# Editing a nanobody against a DUF2087 protein

The target is a DUF2087 domain-containing protein from Microbacteriaceae, possibly just one domain of it. The site combines an N-terminal loop with helical surfaces where hydrophobic side chains lie among charged ones, mostly glutamates.

Target sequence: MSKFRPRDEYEALVYVIEFLARRHPAIDEDVIVGIVAEELERTSSVTVRSYIPELVERNTRRRLRDSVTPTAH

Starting nanobody: QVQLVESGGSLVQPGGSLRLSCAASGRTDDIAVYGWFRQAPGKEREFVAAINWDSGSTNYADSAKGRFTLSRDNTKNTVYLQMNSLKPDDTAVYYCAALDIYRENGRIRLSRYWGQGTQVTVSS

Folding the sequences together gives this model.
């Protein structure tokens, strides 16, 4: 069983996912969650961890805006 | 997988207090965050509060600050939402949510879980 220990900055992700799902009602929520996971992975080298929820929200929002089907990215 | 069961929703008078519980069962080891959302009739579901399971750090919506307190009981995989100074505007179905963050084959995965909801009614 692989584990990923949560960090303090992650509590905002619950809000981020719901915020993005509300703004993109035509997109399946599981697709939004998948993109959030990818963007979270890309933050492994970010030094100031408290900005991670904002970075993930912003990068995910950009990807959703650029696509009718998020899997295109 | 993970099951979330809310309890504690009730009819209360304005100014009253109520405590909601959310008990998690199943494969709960990797749940990173628990949260509460609510949905009033005719409105979009909105964020209320979230707690990081390991650190206990909390985040509250502006509408909840100063009146609601989110806490945890590590021994029971349970979170609580203490709601004080309730107003008619707090009338909603309250949903518990959990966010599981884990690695599978070296990649970060997220899974969201929702409870069925518990009705809170604040009569005017």
């Amino acid at each position: 069983m692989s584990k990923f220990r949560p960090r303090d900055e992650y509590e905002a992700l619950v809000y981020v996912i719901e915020f993005l799902a509300r703004r993109h009602p035509a997109i399946d929520e599981d697709v939004i969650v998948g993109i959030v996971a990818e963007e979270l992975e890309r933050t492994s080298s970010v030094t100031v961890r408290s900005y991670i929820p904002e970075l993930v929200e912003r990068n995910t929002r950009r990807r959703l805006r650029d696509s009718v089907t998020p899997t295109a990215h | 997988q993970v099951q979330l069961v809310e309890s504690g929703g009730s009819l209360v008078q304005p100014g009253g207090s109520l405590r909601l519980s959310c008990a998690a069962s199943g494969r709960t080891d990797d749940i990173a965050v628990y949260g509460w959302f609510r949905q009033a009739p005719g409105k979009e579901r909105e964020f209320v509060a979230a707690i990081n399971w390991d650190s206990g750090s909390t985040n509250y919506a502006d509408s909840a600050k100063g009146r609601f307190t989110l806490s945890r009981d590590n021994t029971k995989n349970t979170v609580y939402l203490q709601m004080n100074s309730l107003k008619p505007d707090d009338t909603a179905v309250y949903y518990c949510a959990a966010l599981d963050i884990y690695r599978e084959n070296g990649r970060i995965r997220l899974s969201r879980y929702w409870g069925q909801g518990t009705q809170v009614t604040v009569s005017s």

Every structure and binding outcome here comes from computer prediction, not measurement. Residues are numbered sequentially along each chain, without an antibody numbering scheme. Each step edits the template, meaning the best nanobody so far.

## Step 1: I31Y/G106L

Binder Ile31 in CDR1 has no consistent target contact, and Gly106 in CDR3 only grazes target Glu41. Enlarging both is predicted to impair binding. The variant has no reliable pose to inspect, but losing a flexible glycine may strain CDR3.

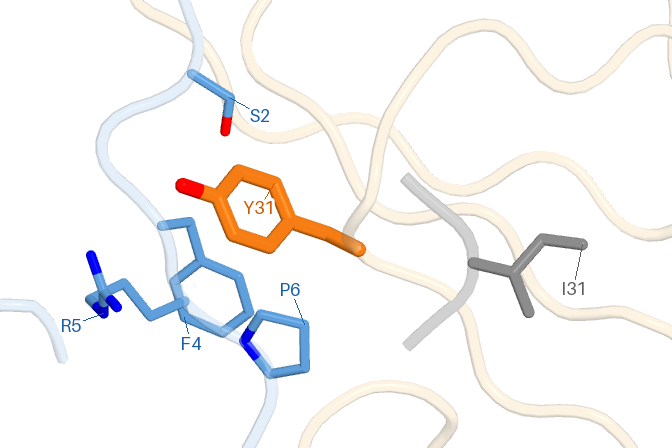
I31Y near target Phe4 and Pro6, with the old side chain gray, the new one orange and target residues blue. The close-ups each come from a single predicted structure, whose polar contacts are dashed; the text counts only contacts that most of the models share.

## Step 2: A32G/I108R

In CDR1, Ala32 rests on target Pro6. In CDR3, Ile108 lies against target Phe4, Leu40 and Glu41, and makes a backbone hydrogen bond to that glutamate. This pair scores far below the template, and its placement is uncertain. Arginine plausibly suits the partly hydrophobic patch poorly, though the glycine could contribute.

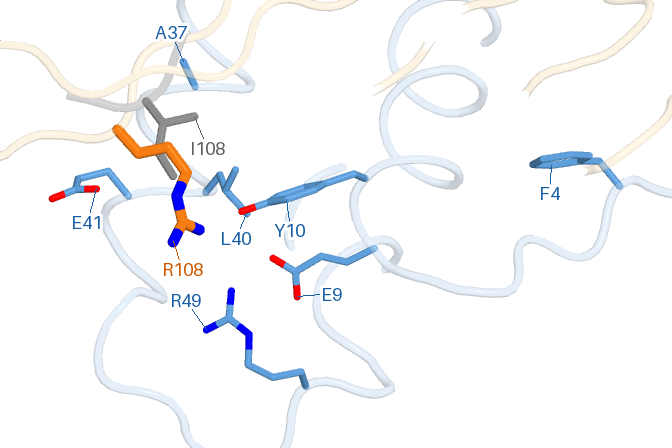
I108R with target Phe4, Ala37, Leu40 and Glu41.

## Step 3: D54Y/S55K

Both edits are in CDR2, where Asp54 touches target Pro6 and Ser55 hydrogen-bonds to target Asp8. Together they are predicted to impair binding severely, and no dependable pose emerges. Lysine might seem a natural partner for aspartate, but two larger side chains may crowd the target's loop.

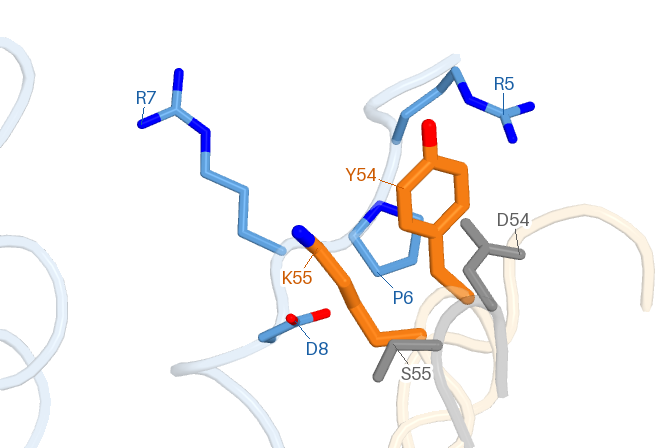
D54Y/S55K overlaid on the template's pose, near target Pro6 and Asp8.

## Step 4: R103W/R112L

These CDR3 arginines both reach target glutamates. Arg103 forms a salt bridge with Glu41 and leans on Phe4, while Arg112 bridges to Glu18 and Glu29 and touches the target's Ile17 and Val33. The variant scores below the template, without a trustworthy pose. Neither replacement can form a salt bridge, but their effects cannot be separated here.

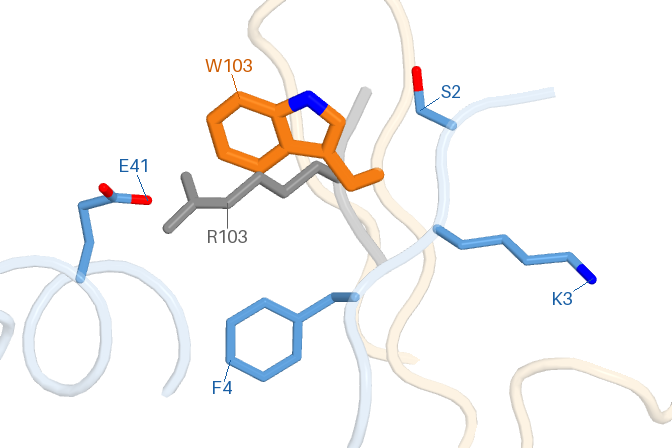
R103W overlaid on the template's pose, near target Phe4 and Glu41.

## Step 5: R103I/R107V

Binder Arg103, the partner of target Phe4 and Glu41, now changes along with Arg107, which only brushes Glu41. The pair is predicted to impair binding greatly. The pose is unresolved, but removing two positive charges near a glutamate is a plausible cause.

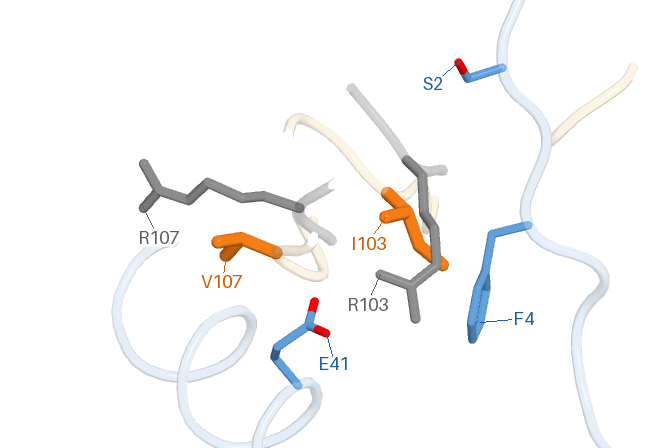
R103I/R107V overlaid on the template's pose, near target Phe4 and Glu41.

## Step 6: D29T/R112L

Asp29 in CDR1 makes marginal contact with target Lys3. Binder Arg112 has its salt bridges to target Glu18 and Glu29, plus its packing on Ile17 and the target's Val33. This combination scores above the template and replaces it.

Thr29 has no lasting contact, and Leu112 keeps only target Ile17. The pose shifts: framework Trp114 now lies against target Glu18 and hydrogen-bonds to Glu29, and framework Arg45 gains a backbone hydrogen bond to target Arg22. Binder Leu99 loses target Val14, while Ile101 and Ile108 lose target Phe4. A shorter residue at 112 may let the framework settle closer, although D29T could share the credit. R112L also appeared in step 4, which casts suspicion on R103W there.

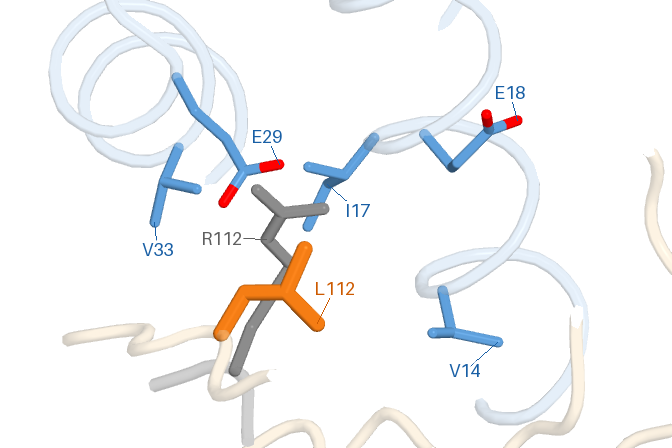
R112L with target Ile17, Glu18, Glu29 and Val33.

## Step 7: S57R/L110F

Ser57 in CDR2 lightly touches target Asp8 and Glu11, and Leu110 in CDR3 sits on target Val36 and Ala37. The edits are predicted to impair binding.

Arg57 meets both acidic residues and forms a salt bridge with Glu11. Phe110 extends its reach to the target's Ile17, Val33 and Leu40. Binder Ile101 and Ile108 regain target Phe4, but Leu112 loses Ile17. The ring may displace that leucine, though the largely richer contacts do not explain the result.

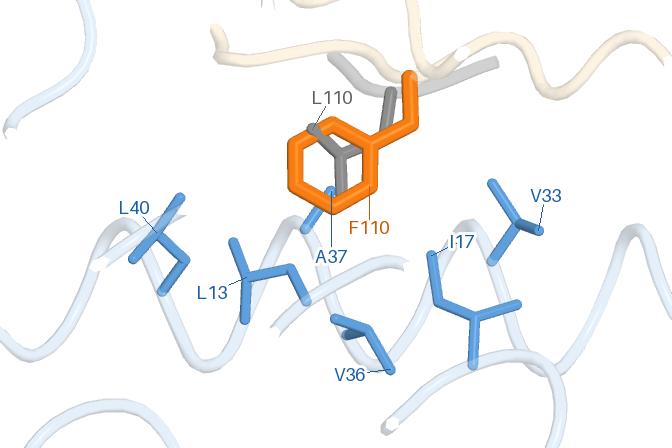
L110F with target Ile17, Val33, Val36, Ala37 and Leu40.

## Step 8: V33K/A97R

Binder Val33 in CDR1 nestles against target Tyr10, Glu11 and Val14, and Ala97 in CDR3 just reaches Val14. The variant scores far below the template and cannot be placed reliably. Two long, charged side chains probably fit badly in this close, partly hydrophobic space.

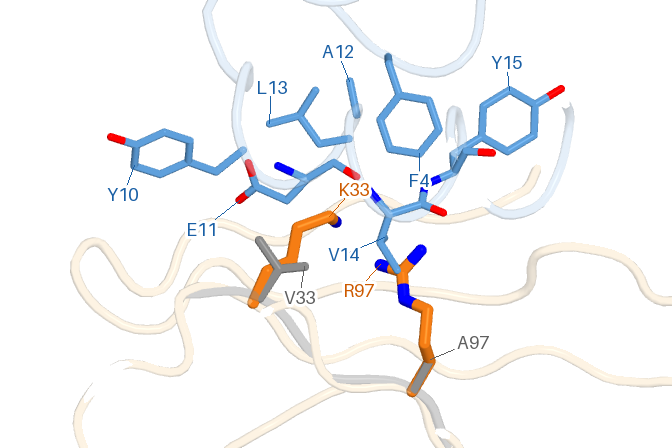
V33K/A97R overlaid on the template's pose, near target Tyr10, Glu11 and Val14.

## Step 9: R103L/L112I

Binder Arg103 holds its salt bridge to target Glu41, and Leu112 rests on target Ile17. Changing both is predicted to impair binding sharply, leaving the pose in doubt. Leucine cannot keep the salt bridge, and isoleucine, which branches nearer the backbone, may also pack differently at 112.

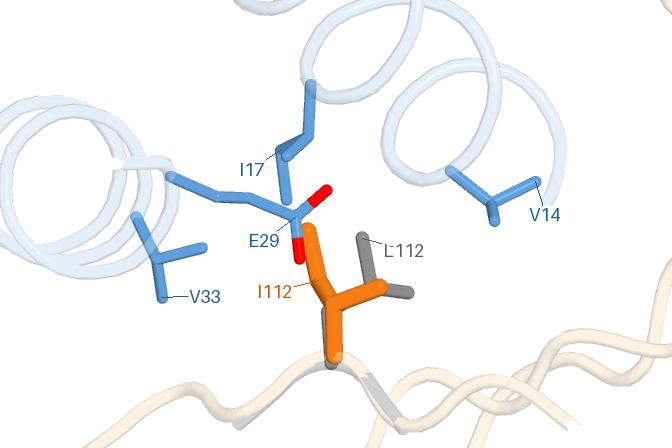
L112I overlaid on the template's pose, near target Val14 and Ile17.

## Step 10: N52Q/L112I

Asn52 in CDR2 lies against target Glu11 and shares a backbone hydrogen bond with it. The second edit again changes the binder leucine on target Ile17. The result scores far below the template, with no credible pose. Both edits are conservative, so precise shape seems to matter at one or both positions.

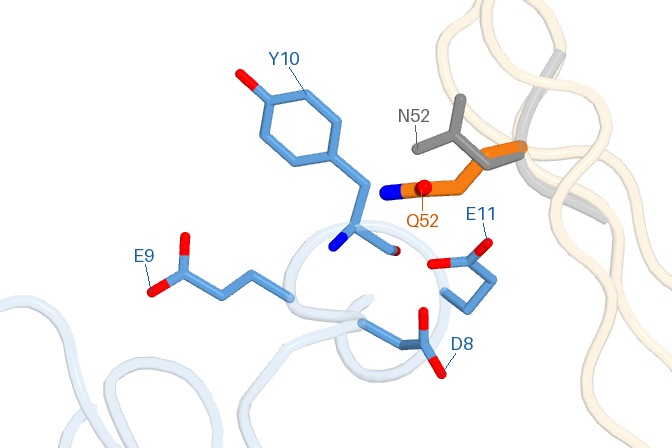
N52Q overlaid on the template's pose, near target Asp8 and Glu11.

## Step 11: N52R/R107L

Here binder Asn52, beside target Glu11, gains a charge, while Arg107, at the fringe of target Glu41, loses one. The prediction is that this impairs binding heavily. No firm pose is available, but arginine may be too long for position 52 despite the acidic surroundings.

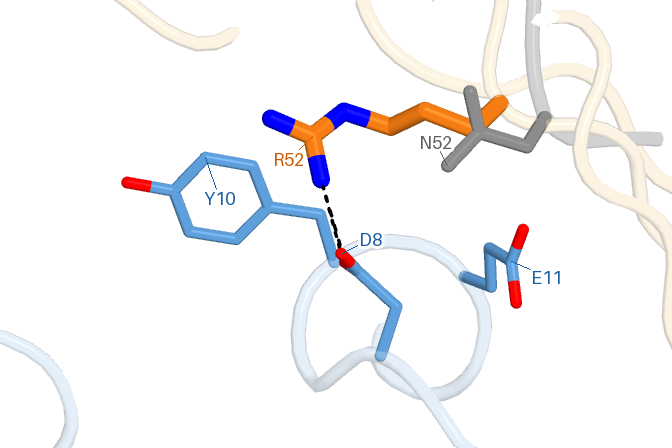
N52R with target Asp8, Tyr10 and Glu11.

## Step 12: N52L/R107N

The same binder positions, next to target Glu11 and Glu41, take leucine and asparagine. This variant scores far below the template, and its pose is also uncertain. Leucine is close to asparagine in size but lacks its polar amide. The pattern suggests that position 52 needs both compactness and polarity, although it was never edited alone.

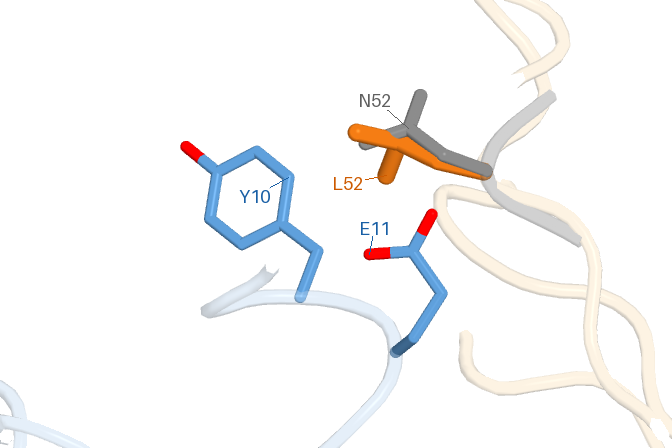
N52L overlaid on the template's pose, near target Tyr10 and Glu11.

## Step 13: S57R/R107G

Both binder residues make only glancing contacts, Ser57 with target Asp8 and Glu11, and Arg107 with target Glu41. The pair is predicted to impair binding.

Arg57 forms salt bridges with Asp8 and Glu11, Gly107 stays peripheral, and framework Glu44 gains packing on target Arg22. These contacts do not account for the decline. As in step 7, the new salt bridging may not repay the cost of immobilizing a flexible arginine.

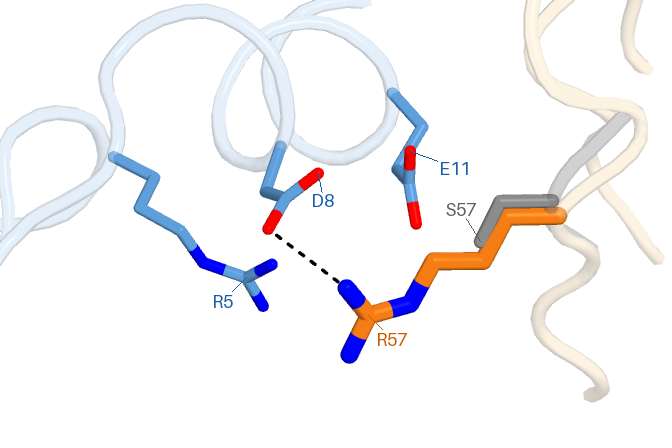
S57R with target Arg5, Asp8 and Glu11.

## Step 14: V33Y/I108R

Binder Val33 contacts target Tyr10, Glu11 and Val14, while Ile108 contacts target Leu40 and Glu41, including its backbone hydrogen bond. Replacing both scores far below the template and yields no convincing pose. Tyrosine may be too bulky at 33, and arginine again may be too polar beside Leu40.

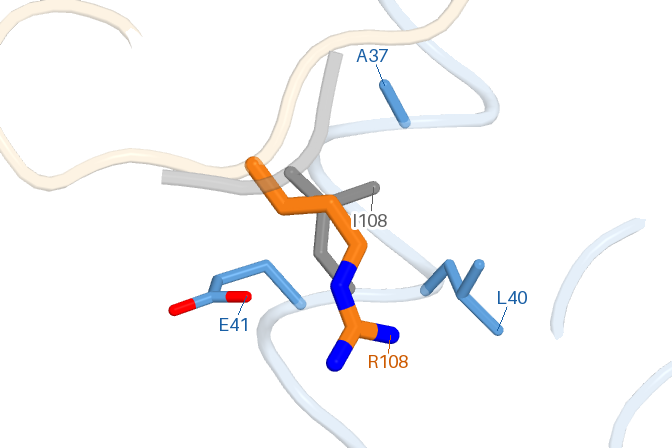
I108R with target Ala37, Leu40 and Glu41.

## Step 15: N59R/L99M

Asn59 in CDR2 skims target Phe4 and Glu11, and Leu99 in CDR3 lies on target Leu13 and Ile17. The variant scores about level with the template, which stays.

Arg59 touches target Ala12, Met99 keeps Leu13 but loses Ile17, and binder Ile101 recovers target Phe4. Small gains and losses may cancel out.

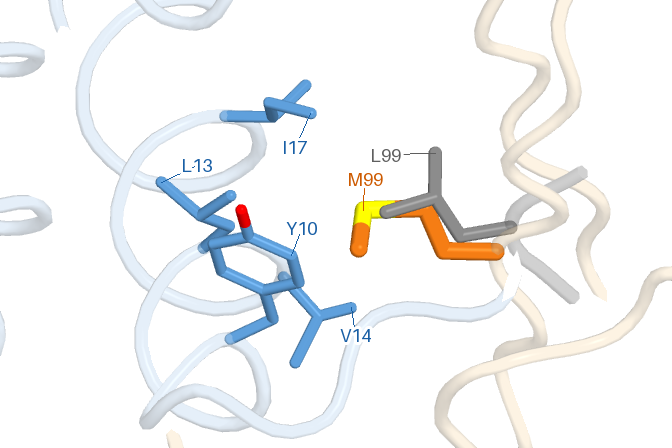
L99M with target Leu13, Val14 and Ile17.

## Step 16: V33A/R109K

Binder Val33, against target Tyr10, Glu11 and Val14, shrinks, while CDR3 Arg109, with no regular target contact, keeps its charge. These edits are predicted to improve binding, and the variant becomes the template.

Ala33 retains Tyr10 and Glu11, and Lys109 stays off the interface. Binder Ala32 now meets target Tyr10, and Asn52 gains hydrogen bonds to target Glu11 and the backbone of Asp8. Alanine probably lets CDR1 and CDR2 approach more closely, consistent with the results for lysine and tyrosine at 33, though R109K may contribute.

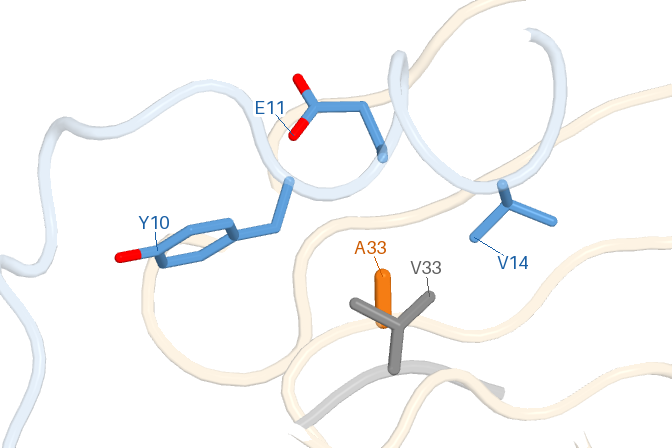
V33A with target Tyr10, Glu11 and Val14.

## Step 17: A32G/R103W

Binder Ala32 now rests on target Tyr10, and Arg103 engages target Phe4 and Glu41. This variant scores below the template.

Gly32 only grazes target Arg7 and Tyr10, and Trp103 finds no stable contact. Binder Arg107 takes over the salt bridge to Glu41, but Asn52 loses its bond to target Asp8, and Ile101 loses target Phe4. Looser packing around the target's N-terminal loop is the likely cost.

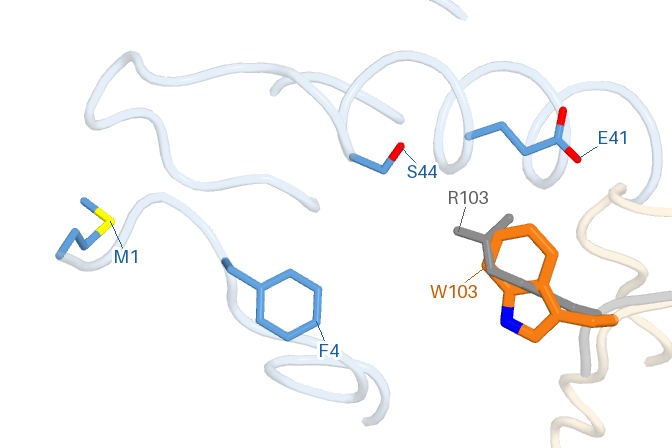
R103W with target Phe4, Glu41 and Ser44.

## Step 18: Y34F/D100S

Neither Tyr34 in CDR1 nor Asp100 in CDR3 touches the target consistently. The pair is predicted to improve binding, and both edits are kept.

Phe34 and Ser100 also stay off the interface, so contacts offer no explanation. Removing a negative charge may help against an acidic site, or the edits may steady the binder's loops.

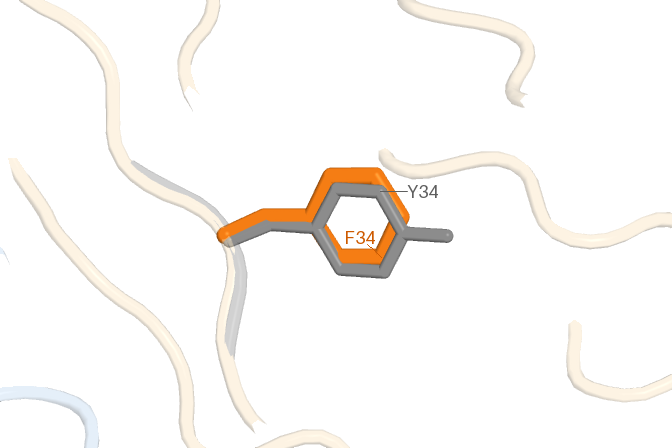
Y34F, with no target residue close enough to be drawn.

## The resulting design

The best design carries D29T/V33A/Y34F/D100S/R109K/R112L. It scores far above the starting nanobody, and its interface is predicted with confidence.

Final nanobody: QVQLVESGGSLVQPGGSLRLSCAASGRTTDIAAFGWFRQAPGKEREFVAAINWDSGSTNYADSAKGRFTLSRDNTKNTVYLQMNSLKPDDTAVYYCAALSIYRENGRIKLSLYWGQGTQVTVSS

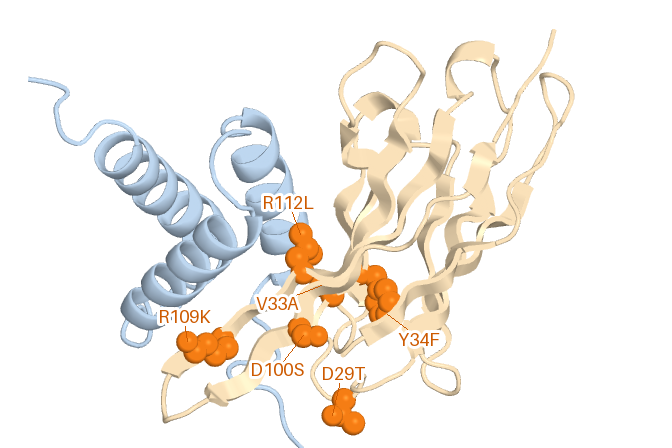
The final complex, with the target pale blue, the binder pale orange and side chains changed from the start as orange spheres.

## What this target wants

The predictions favor a hydrophobic CDR3 face: Leu99 on target Val14, Ile101 on Phe4 and Tyr10, Ile108 on Phe4, Ala37 and Leu40, Leu110 on Val36 and Ala37, and Leu112 on Ile17. Beside it, binder Arg103 supplies a salt bridge to target Glu41.

Near target Tyr10 and Glu11, they favor small side chains: alanines at binder positions 32 and 33, with Asn52 and Ser57 providing hydrogen bonds. The framework matters too. Binder Phe37 and Phe47 cover target Val14 and Tyr15, Glu44 and Arg45 form salt bridges with target Arg22 and Glu18, and Trp114 hydrogen-bonds to target Glu29.

Since all edits came in pairs, individual blame is uncertain. Still, the predictions disfavor bulk at binder position 33, glycine at 32, replacing Asn52 or Arg103, isoleucine at 112, and arginine at 57 or 108. On this acidic site, close fit appears to count for more than extra salt bridges.